Editing a minibinder against ribonuclease VapC

The surface of ribonuclease VapC from Pseudomonadota poses a problem of mixed chemistry. Its helices present leucines, alanines and a tryptophan close to acidic side chains, so a binder has to cover nonpolar surface while leaving the nearby charges paired or in water. All structures and binding effects described here come from computation, and none is measured.

Target sequence: MRAADVFLDTNVVLYLLSADARKADVAETLIQRGGTVSVQVLNEAAAVARRKLQMPLAEIREWLAAVRACCAVVPLTVAEHDEALRLCERYALAFYDALIVAAALAAGAQVLYTEDLQPGLVIDGRLQVVNPFAVDN

Starting binder, 71 residues: DDDDDDYEFEFEFVFSSSDRAVRILSIYKRFYRLFLVAYKRSRENNSPFSPEELRKLRAFAERAKEIEKEF

The two are predicted to dock like this:
């Protein structure tokens, strides 16, 4: 699977900082394989790290630079905003989930890795939602 | 707070540990590994890092080594 076919949600980026070594290893593996994130994913990760982790800005810069070294970054436009509204209505998604899905669709991704959303959900018949952190049974 | 709580899932982070220096080391080793993979891939793909990107890679590696030496 090509890196352009994979989109990573905010929780994948955040789990790179997790004290749970298993989840952090999964996150590192997914990020080093490459993929795509939106600017919104980077912004949400930075906001969570500042607010909930009191992480110094210098460390946030280094963390997200490492993510950006491996992953492509796509912007958000009005098109993704409009698409997010459609997805909210059609799939009953929370708006910021819908915005990440919209960015993944716009990037041409086939897989969205996230701990959230219903695992196995297929958006518009072409974007599969996968939880890479799920434990067995 | 945002109206999307999914990305605010349960999170245990390395900065809450009383052994903060060891936890920070583990994070910076991950960052270094990611940068190194990206650098190797850029060389293999004839998409070389810019001079600025190379300076960041070297600085990052030196910071990880400095942190490791403290333990």
């Amino acid at each position: 699977m090509r890196a352009a076919d994979v989109f990573l949600d905010t929780n994948v980026v955040l789990y790179l900082l997790s004290a749970d070594a298993r989840k952090a290893d999964v996150a590192e593996t997914l990020i080093q394989r490459g993929g795509t994130v939106s600017v919104q994913v980077l912004n949400e990760a930075a906001a969570v790290a500042r607010r909930k982790l009191q992480m110094p800005l210098a460390e946030i810069r280094e963390w997200l630079a490492a993510v950006r070294a491996c992953c492509a970054v796509v912007p958000l436009t009005v098109a993704e905003h409009d698409e997010a509204l459609r997805l909210c209505e059609r799939y009953a998604l929370a708006f910021y989930d819908a915005l990440i899905v919209a960015a993944a669709l716009a990037a041409g991704a086939q897989v969205l890795y996230t701990e959230d959303l219903q695992p196995g959900l297929v958006i518009d018949g072409r974007l599969q939602v996968v939880n890479p952190f799920a434990v067995d049974n | 707070d945002d109206d999307d709580d999914d990305y605010e899932f349960e999170f245990e982070f390395v900065f809450s540990s009383s052994d903060r220096a060891v936890r920070i080391l583990s994070i910076y080793k991950r960052f270094y590994r990611l940068f190194l993979v990206a650098y190797k891939r850029s060389r293999e793909n004839n998409s070389p890092f810019s001079p600025e990107e190379l300076r960041k890679l070297r600085a990052f590696a030196e910071r990880a080594k400095e942190i490791e030496k403290e333990f």

The starting binder lays its first helix along the target. Phe31, Leu34 and Phe35 cover nonpolar surface, Arg30 and Arg33 pair with acids, and a stretch near the N-terminus makes further contacts. The second helix reaches target Glu62 through Phe60 and Arg63. Each round edits the best design so far, and residues belong to the binder unless marked as the target's.

Round 1. Asp6→Glu/Phe9→Leu/Glu10→Phe leaves predicted binding about unchanged, and the starting design stays. Early in the first helix, Leu9 gives up the packing of Phe9 against target Asn11, Leu14 and Tyr15. The pose shifts, and Phe10 settles against target Tyr15 and Ser18, so one ring may be compensating for the other.

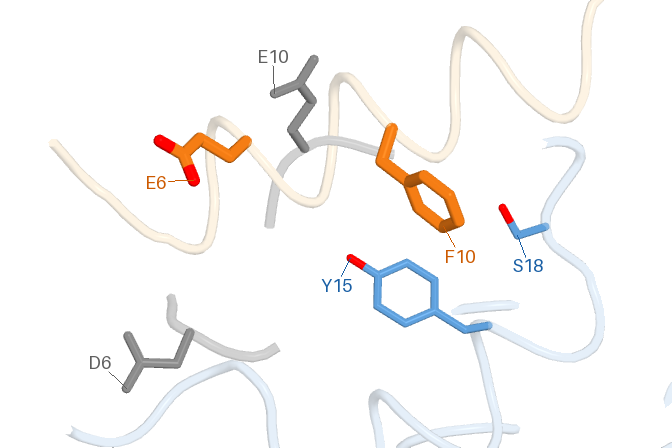
Asp6→Glu/Glu10→Phe with target Tyr15 and Ser18, the old binder overlaid on the new pose; old side chains are gray, new ones orange and target residues blue. Here and below, any dashes link polar atoms that lie close in one sampled model; only those that persist from model to model count as bonds in the text.

Round 2. Glu8→Ile/Phe9→Leu/Leu34→Phe ranks far lower. No reliable pose emerges, so only the old contacts offer clues. Glu8 forms a salt bridge with target Lys52, and Leu34 nestles among target Leu16, Glu28, Ile31, Gln32, Ala66 and Cys70. A rigid ring may be too large for that space, although this edit is not tested alone.

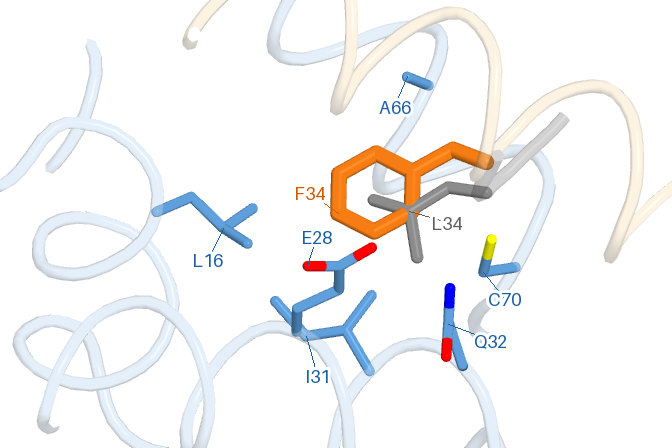
Leu34→Phe with target Leu16, Glu28, Ile31, Gln32, Ala66 and Cys70.

Round 3. With Asp6→Gln/Glu8→Ala/Phe9→Leu, the rank is about the same, and the edits are not kept. Both the salt bridge to target Lys52 and the Phe9 packing disappear, while Asp4 pairs with target Arg51. These N-terminal contacts seem replaceable, which strengthens the suspicion of Phe34 in round 2.

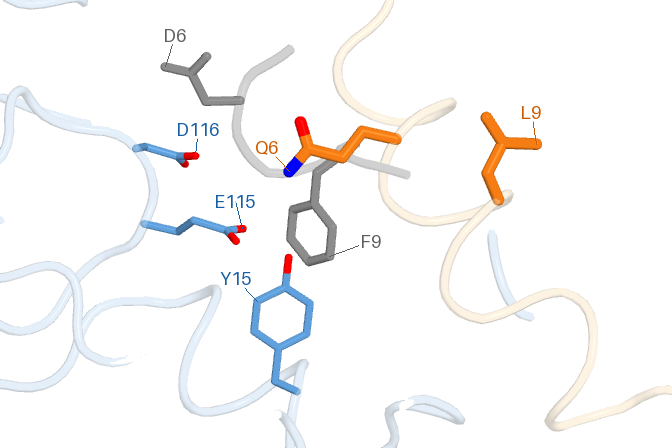
Asp6→Gln/Phe9→Leu with target Tyr15, Glu115 and Asp116, the old binder overlaid on the new pose.

Round 4. Asp6→Tyr/Phe31→Tyr/Arg41→Asp sharply reduces predicted binding. The edited binder cannot be placed with confidence. In the starting design, Phe31 lies against target Leu16, Leu17, Glu62, Trp63 and Ala66, and Arg41 hydrogen-bonds to the backbone of target Gln32. Burying a tyrosine hydroxyl could be costly, as could replacing a hydrogen-bond donor with a short acid.

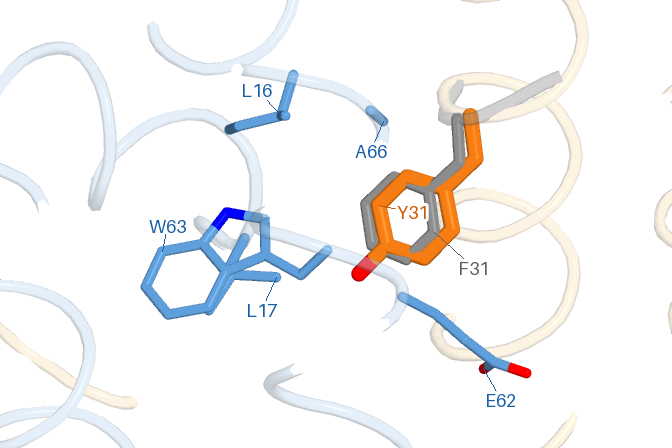
Phe31→Tyr with target Leu16, Leu17, Glu62, Trp63 and Ala66.

Round 5. Asp4→Gly/Phe11→Ile ranks level with the start and is set aside. Position 4 has no lasting contact in either form. Where Phe11 meets target Leu14, Leu17 and Leu53, Ile11 meets target Leu14, Tyr15 and Ser18, apparently an even trade of packing.

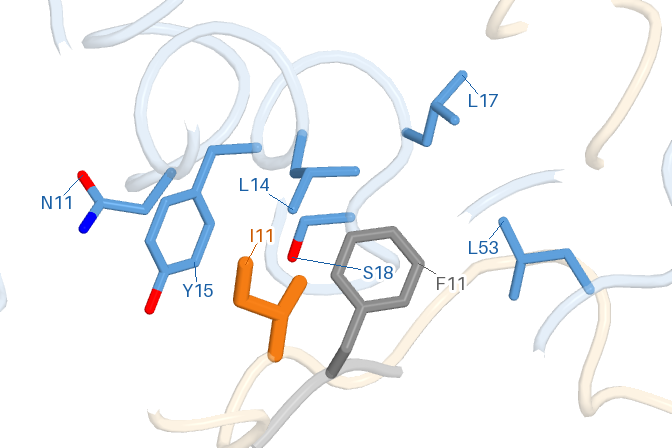
Phe11→Ile with target Asn11, Leu14, Tyr15, Leu17, Ser18 and Leu53.

Round 6. After Asp3→Ser/Asp6→Gln/Phe11→Gly, predicted binding is essentially unchanged, so the start remains the best design so far. Gly11 only grazes target Tyr15, while Tyr7 gains a hydrogen bond to target Asn11. Losing a whole ring so cheaply suggests that Phe11 is not an anchor in this design.

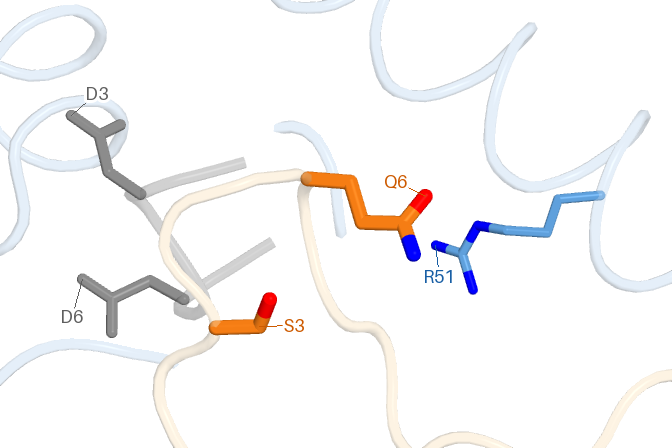
Asp3→Ser/Asp6→Gln with target Arg51, the old binder overlaid on the new pose.

Round 7. Phe9→Leu/Arg23→His/Lys56→Tyr improves predicted binding, and all three edits are carried forward. Neither Arg23 nor Lys56 engages the target steadily. His23, in the first helix, now hydrogen-bonds to the backbone of target Leu17 and rests on target Ala19, while Tyr56, in the second, covers target Glu62 and Ala65. Leu9 again loses the Phe9 contacts, so the two new rings are the likelier source of the gain, in unknown shares.

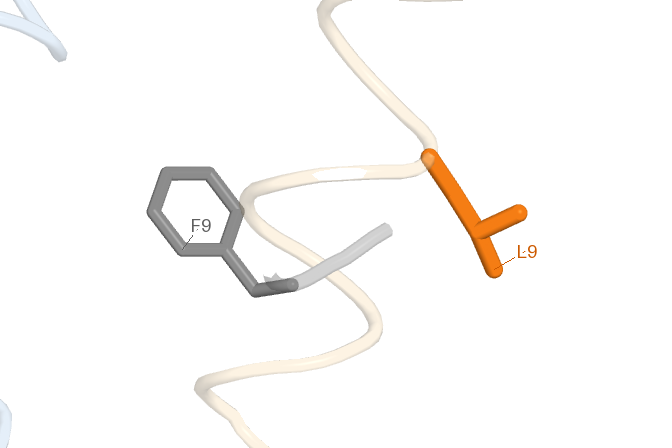
Phe9→Leu, the old binder overlaid on the new pose, with no target residue near enough to draw.

Round 8. Asp6→Glu/Tyr28→Phe ranks higher and becomes the best design so far. Position 6 stays free of the target. Removing the hydroxyl at position 28 ends its hydrogen bond and packing with target Glu62, and Arg63 loses its salt bridge to the same acid, while Tyr56 gains target Arg61. With mostly losses on show, the contacts do not explain the improvement.

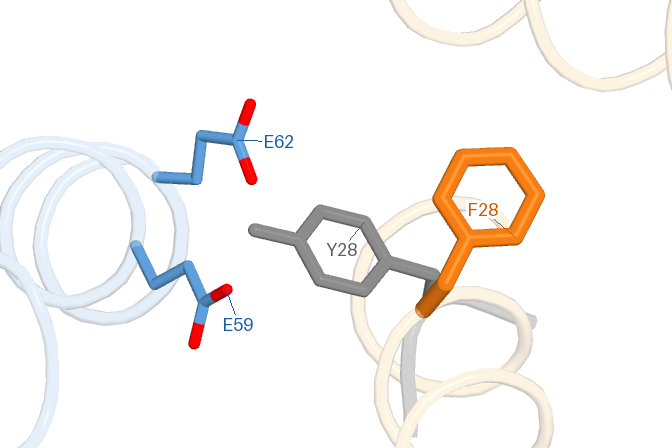
Tyr28→Phe with target Glu59 and Glu62.

Round 9. Glu10→Phe/Phe31→Ile/Glu53→Ile reduces predicted binding. In a shifted pose, position 10 exchanges a salt bridge with target Lys23 for packing against target Pro56. The smaller Ile31 retains only target Trp63 from the ring's broad footprint, and position 53 loses its faint contact with target Ala69. Any of these changes could contribute.

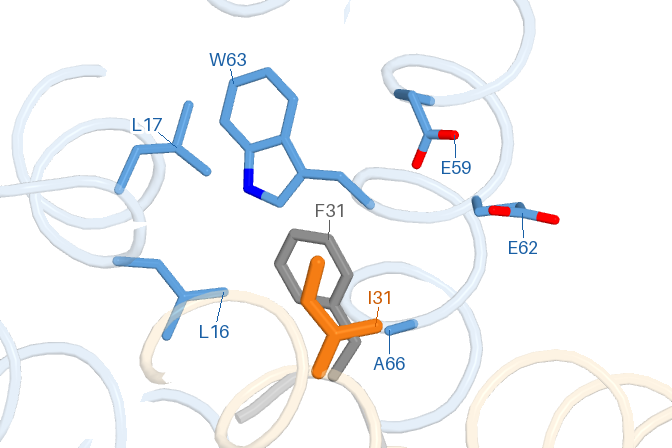
Phe31→Ile with target Leu16, Leu17, Glu59, Glu62, Trp63 and Ala66.

Round 10. Tyr7→Phe/Glu8→Gln makes no clear difference to the rank and is not retained. Phe7 finds target Leu14, Gln8 skims target Lys52 as Glu8 does, and Asp4 forms a salt bridge with that lysine. Extra contacts near the N-terminus seem to add little.

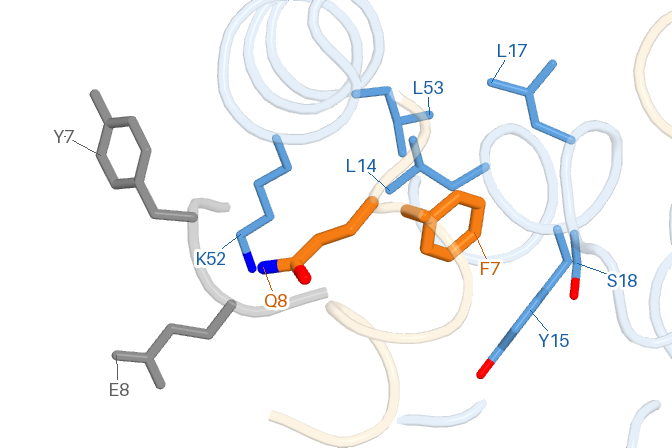
Tyr7→Phe/Glu8→Gln with target residues including Leu14 and Lys52, the old binder overlaid on the new pose.

Round 11. With Glu6→Tyr/Arg30→Met, predicted binding is greatly reduced. Arg30 both packs against target Leu16 and Ala24 and forms salt bridges with target Asp25 and Glu28. Neutral Met30 offers only packing, against target Leu16, Leu17 and Trp63. The binder shifts, and His23 and Ile27 lose their hold on target Leu17. Since Tyr6 merely brushes target Asp116, the missing charge is the more plausible cause.

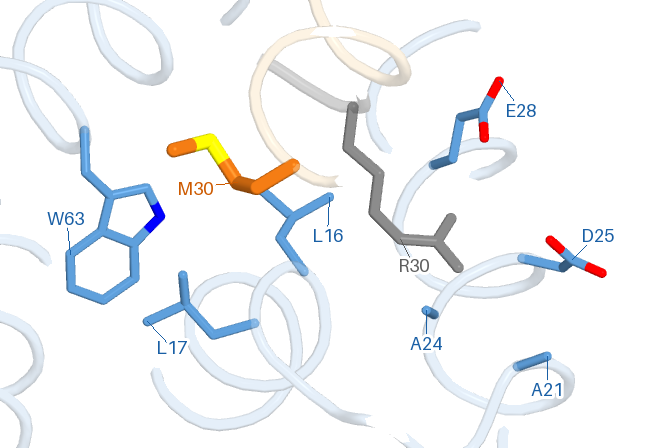
Arg30→Met with target residues including Leu16, Asp25, Glu28 and Trp63.

Round 12. Glu8→Ala/Phe31→Ile/Phe35→Leu ranks higher, and the set is kept. Ala8 has no lasting contact, Ile31 touches only target Trp63, and Leu35 keeps target Ala66 while releasing target Ala65 and Ala69. His23 meanwhile gains hydrogen bonds to the backbone of target Ser18 and Ala19. Smaller side chains may let the helix seat better against that loop. Ile31 is evidently tolerable here, which points toward the accompanying edits in round 9.

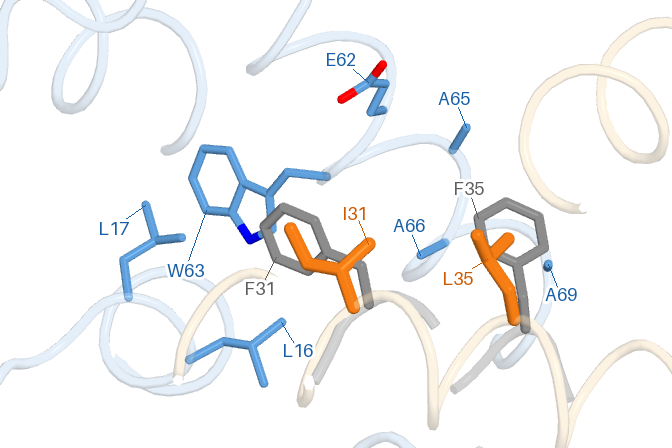
Phe31→Ile/Phe35→Leu with target residues including Trp63, Ala65, Ala66 and Ala69.

Round 13. Ile27→Val/Leu35→Val brings a large reduction in predicted binding. Val27 still reaches target Leu17, but Val35 hardly meets target Ala66. His23 loses its hydrogen bonds to target Ser18 and Ala19, and Ala38 parts from target Cys70. Valine is shorter than both residues and favors helices less than leucine, so poorer reach or a less stable helix could be responsible.

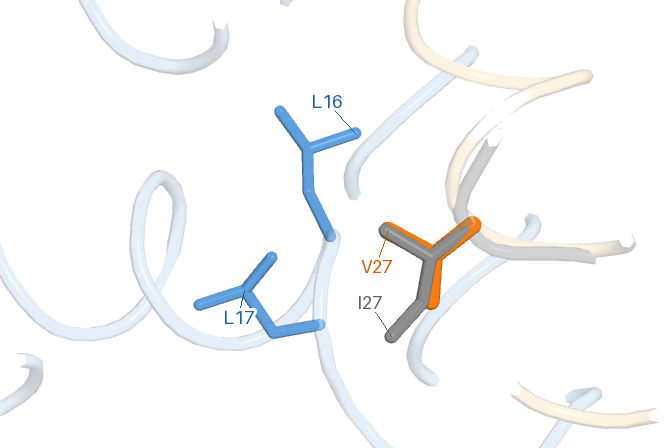
Ile27→Val with target Leu16 and Leu17.

Round 14. The design carrying Glu10→Phe/Lys65→Glu ranks much lower. Neither position holds the target before or after, yet the pose moves, separating Tyr56 from target Glu62 and Ala38 from target Cys70. The effect seems indirect, perhaps through the charge reversal in the second helix or an exposed ring in the first.

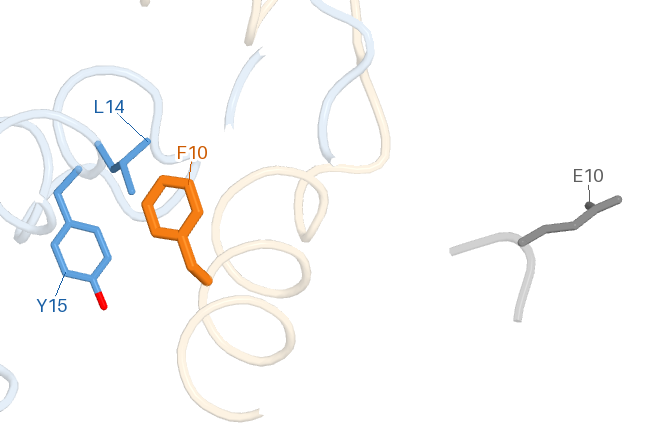
Glu10→Phe with target Leu14 and Tyr15, the old binder overlaid on the new pose.

Round 15. Glu10→Phe/Glu12→Leu/Phe60→Leu strongly reduces predicted binding. Positions 10 and 12 remain off the target, and Leu60 lies against target Glu62 as Phe60 does. Leu34 gains target Glu28 and Ala38 loses target Cys70, modest changes that hardly account for the drop. Replacing two acids with nonpolar residues may instead affect the binder's own structure.

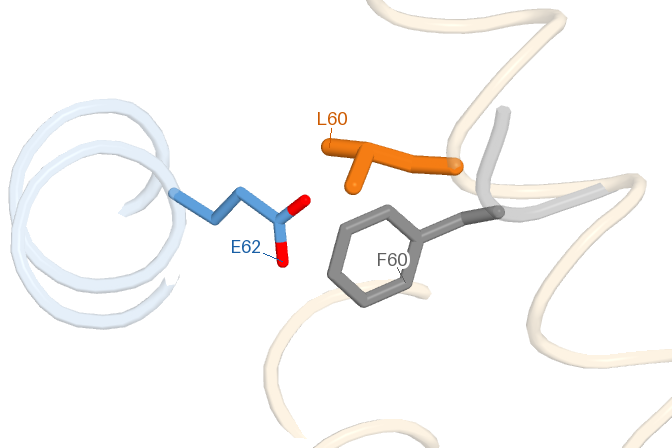
Phe60→Leu with target Glu62.

Round 16. For Glu10→Phe/Phe11→Gly/Glu53→Ile, the rank is lower. Ile53 packs against target Ala69, which Glu53 only grazes, but the pose shifts and Ala38 again leaves target Cys70. Positions 10 and 11 make no stable contact. Phe10 recurs in lower-ranked designs, though it never appears alone and is tolerated in round 1.

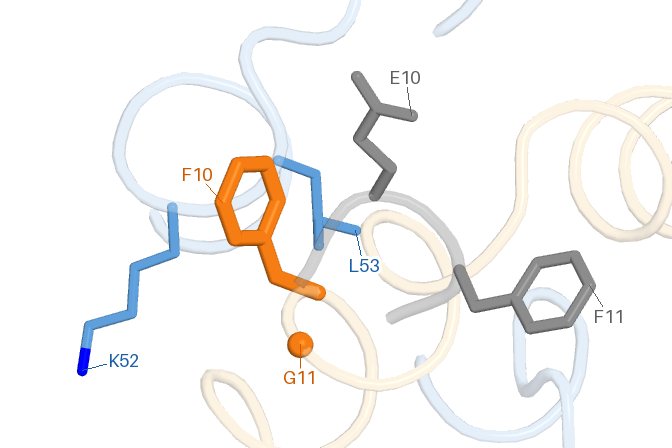
Glu10→Phe/Phe11→Gly with target Lys52 and Leu53, the old binder overlaid on the new pose.

Round 17. Asp5→Glu/Phe11→Gly/Glu12→Leu ranks far lower. Previously unengaged positions gain contacts: Glu5 pairs with target Arg51, and Leu12 meets target Leu17, Ser18 and Leu53. However, Ala38 loses target Cys70 and Tyr56 loses target Ala65. Engaging the N-terminal stretch may come at the expense of the fit at the main site.

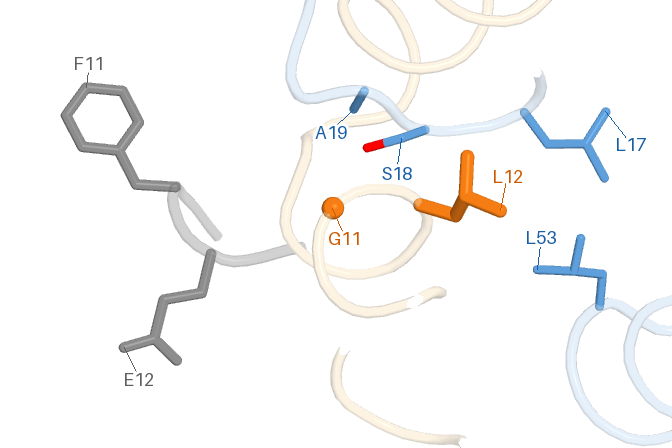
Phe11→Gly/Glu12→Leu with target Leu17, Ser18, Ala19 and Leu53, the old binder overlaid on the new pose.

The best design overall comes from round 12 and carries Asp6→Glu/Glu8→Ala/Phe9→Leu/Arg23→His/Tyr28→Phe/Phe31→Ile/Phe35→Leu/Lys56→Tyr. It ranks far higher than the start, and its interface is predicted with confidence.

Final sequence: DDDDDEYALEFEFVFSSSDRAVHILSIFKRIYRLLLVAYKRSRENNSPFSPEELRYLRAFAERAKEIEKEF

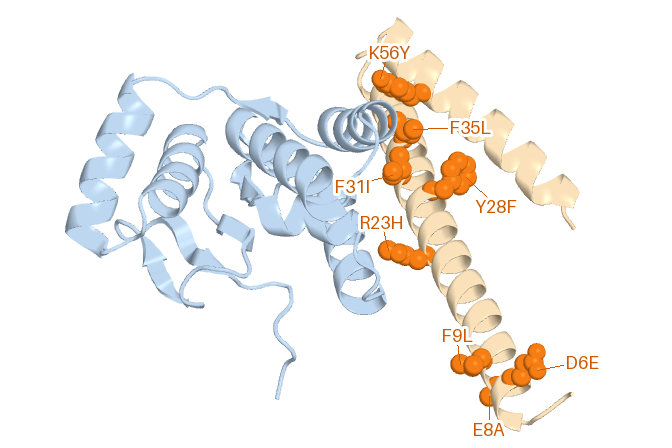
The whole final complex, with the target pale blue, the binder pale orange and side chains that differ from the start as orange spheres.

The predictions favor an interface carried by binder positions 23 to 41, with a largely aliphatic center. Ile27 meets target Leu17, Ile31 meets target Trp63, Leu35 meets target Ala66, and Leu34 fills the space around target Leu16, Ile31 and Cys70. Val37 rests on target Gln32, and small Ala38 on target Ala69 and Cys70. That last contact vanishes in every lower-ranked variant of the final design, so it may signal a well-seated helix.

Around this center, the predictions favor matched polar groups: Arg30 for target Asp25 and Glu28, Arg33 for target Glu28, His23 for the backbone of target Leu17 to Ala19, and Arg41 for the backbone of target Gln32. On the second helix, the rings of Tyr56 and Phe60 cover the area around target Glu62.

The changes to avoid are inferred from grouped edits. They include a neutral residue at binder position 30, a ring at 34, valines at both 27 and 35, and Tyr31 combined with Asp41. Near the N-terminus, the predictions favor keeping Glu10 and Glu12 over nonpolar replacements, and they show no clear reward for adding contacts there.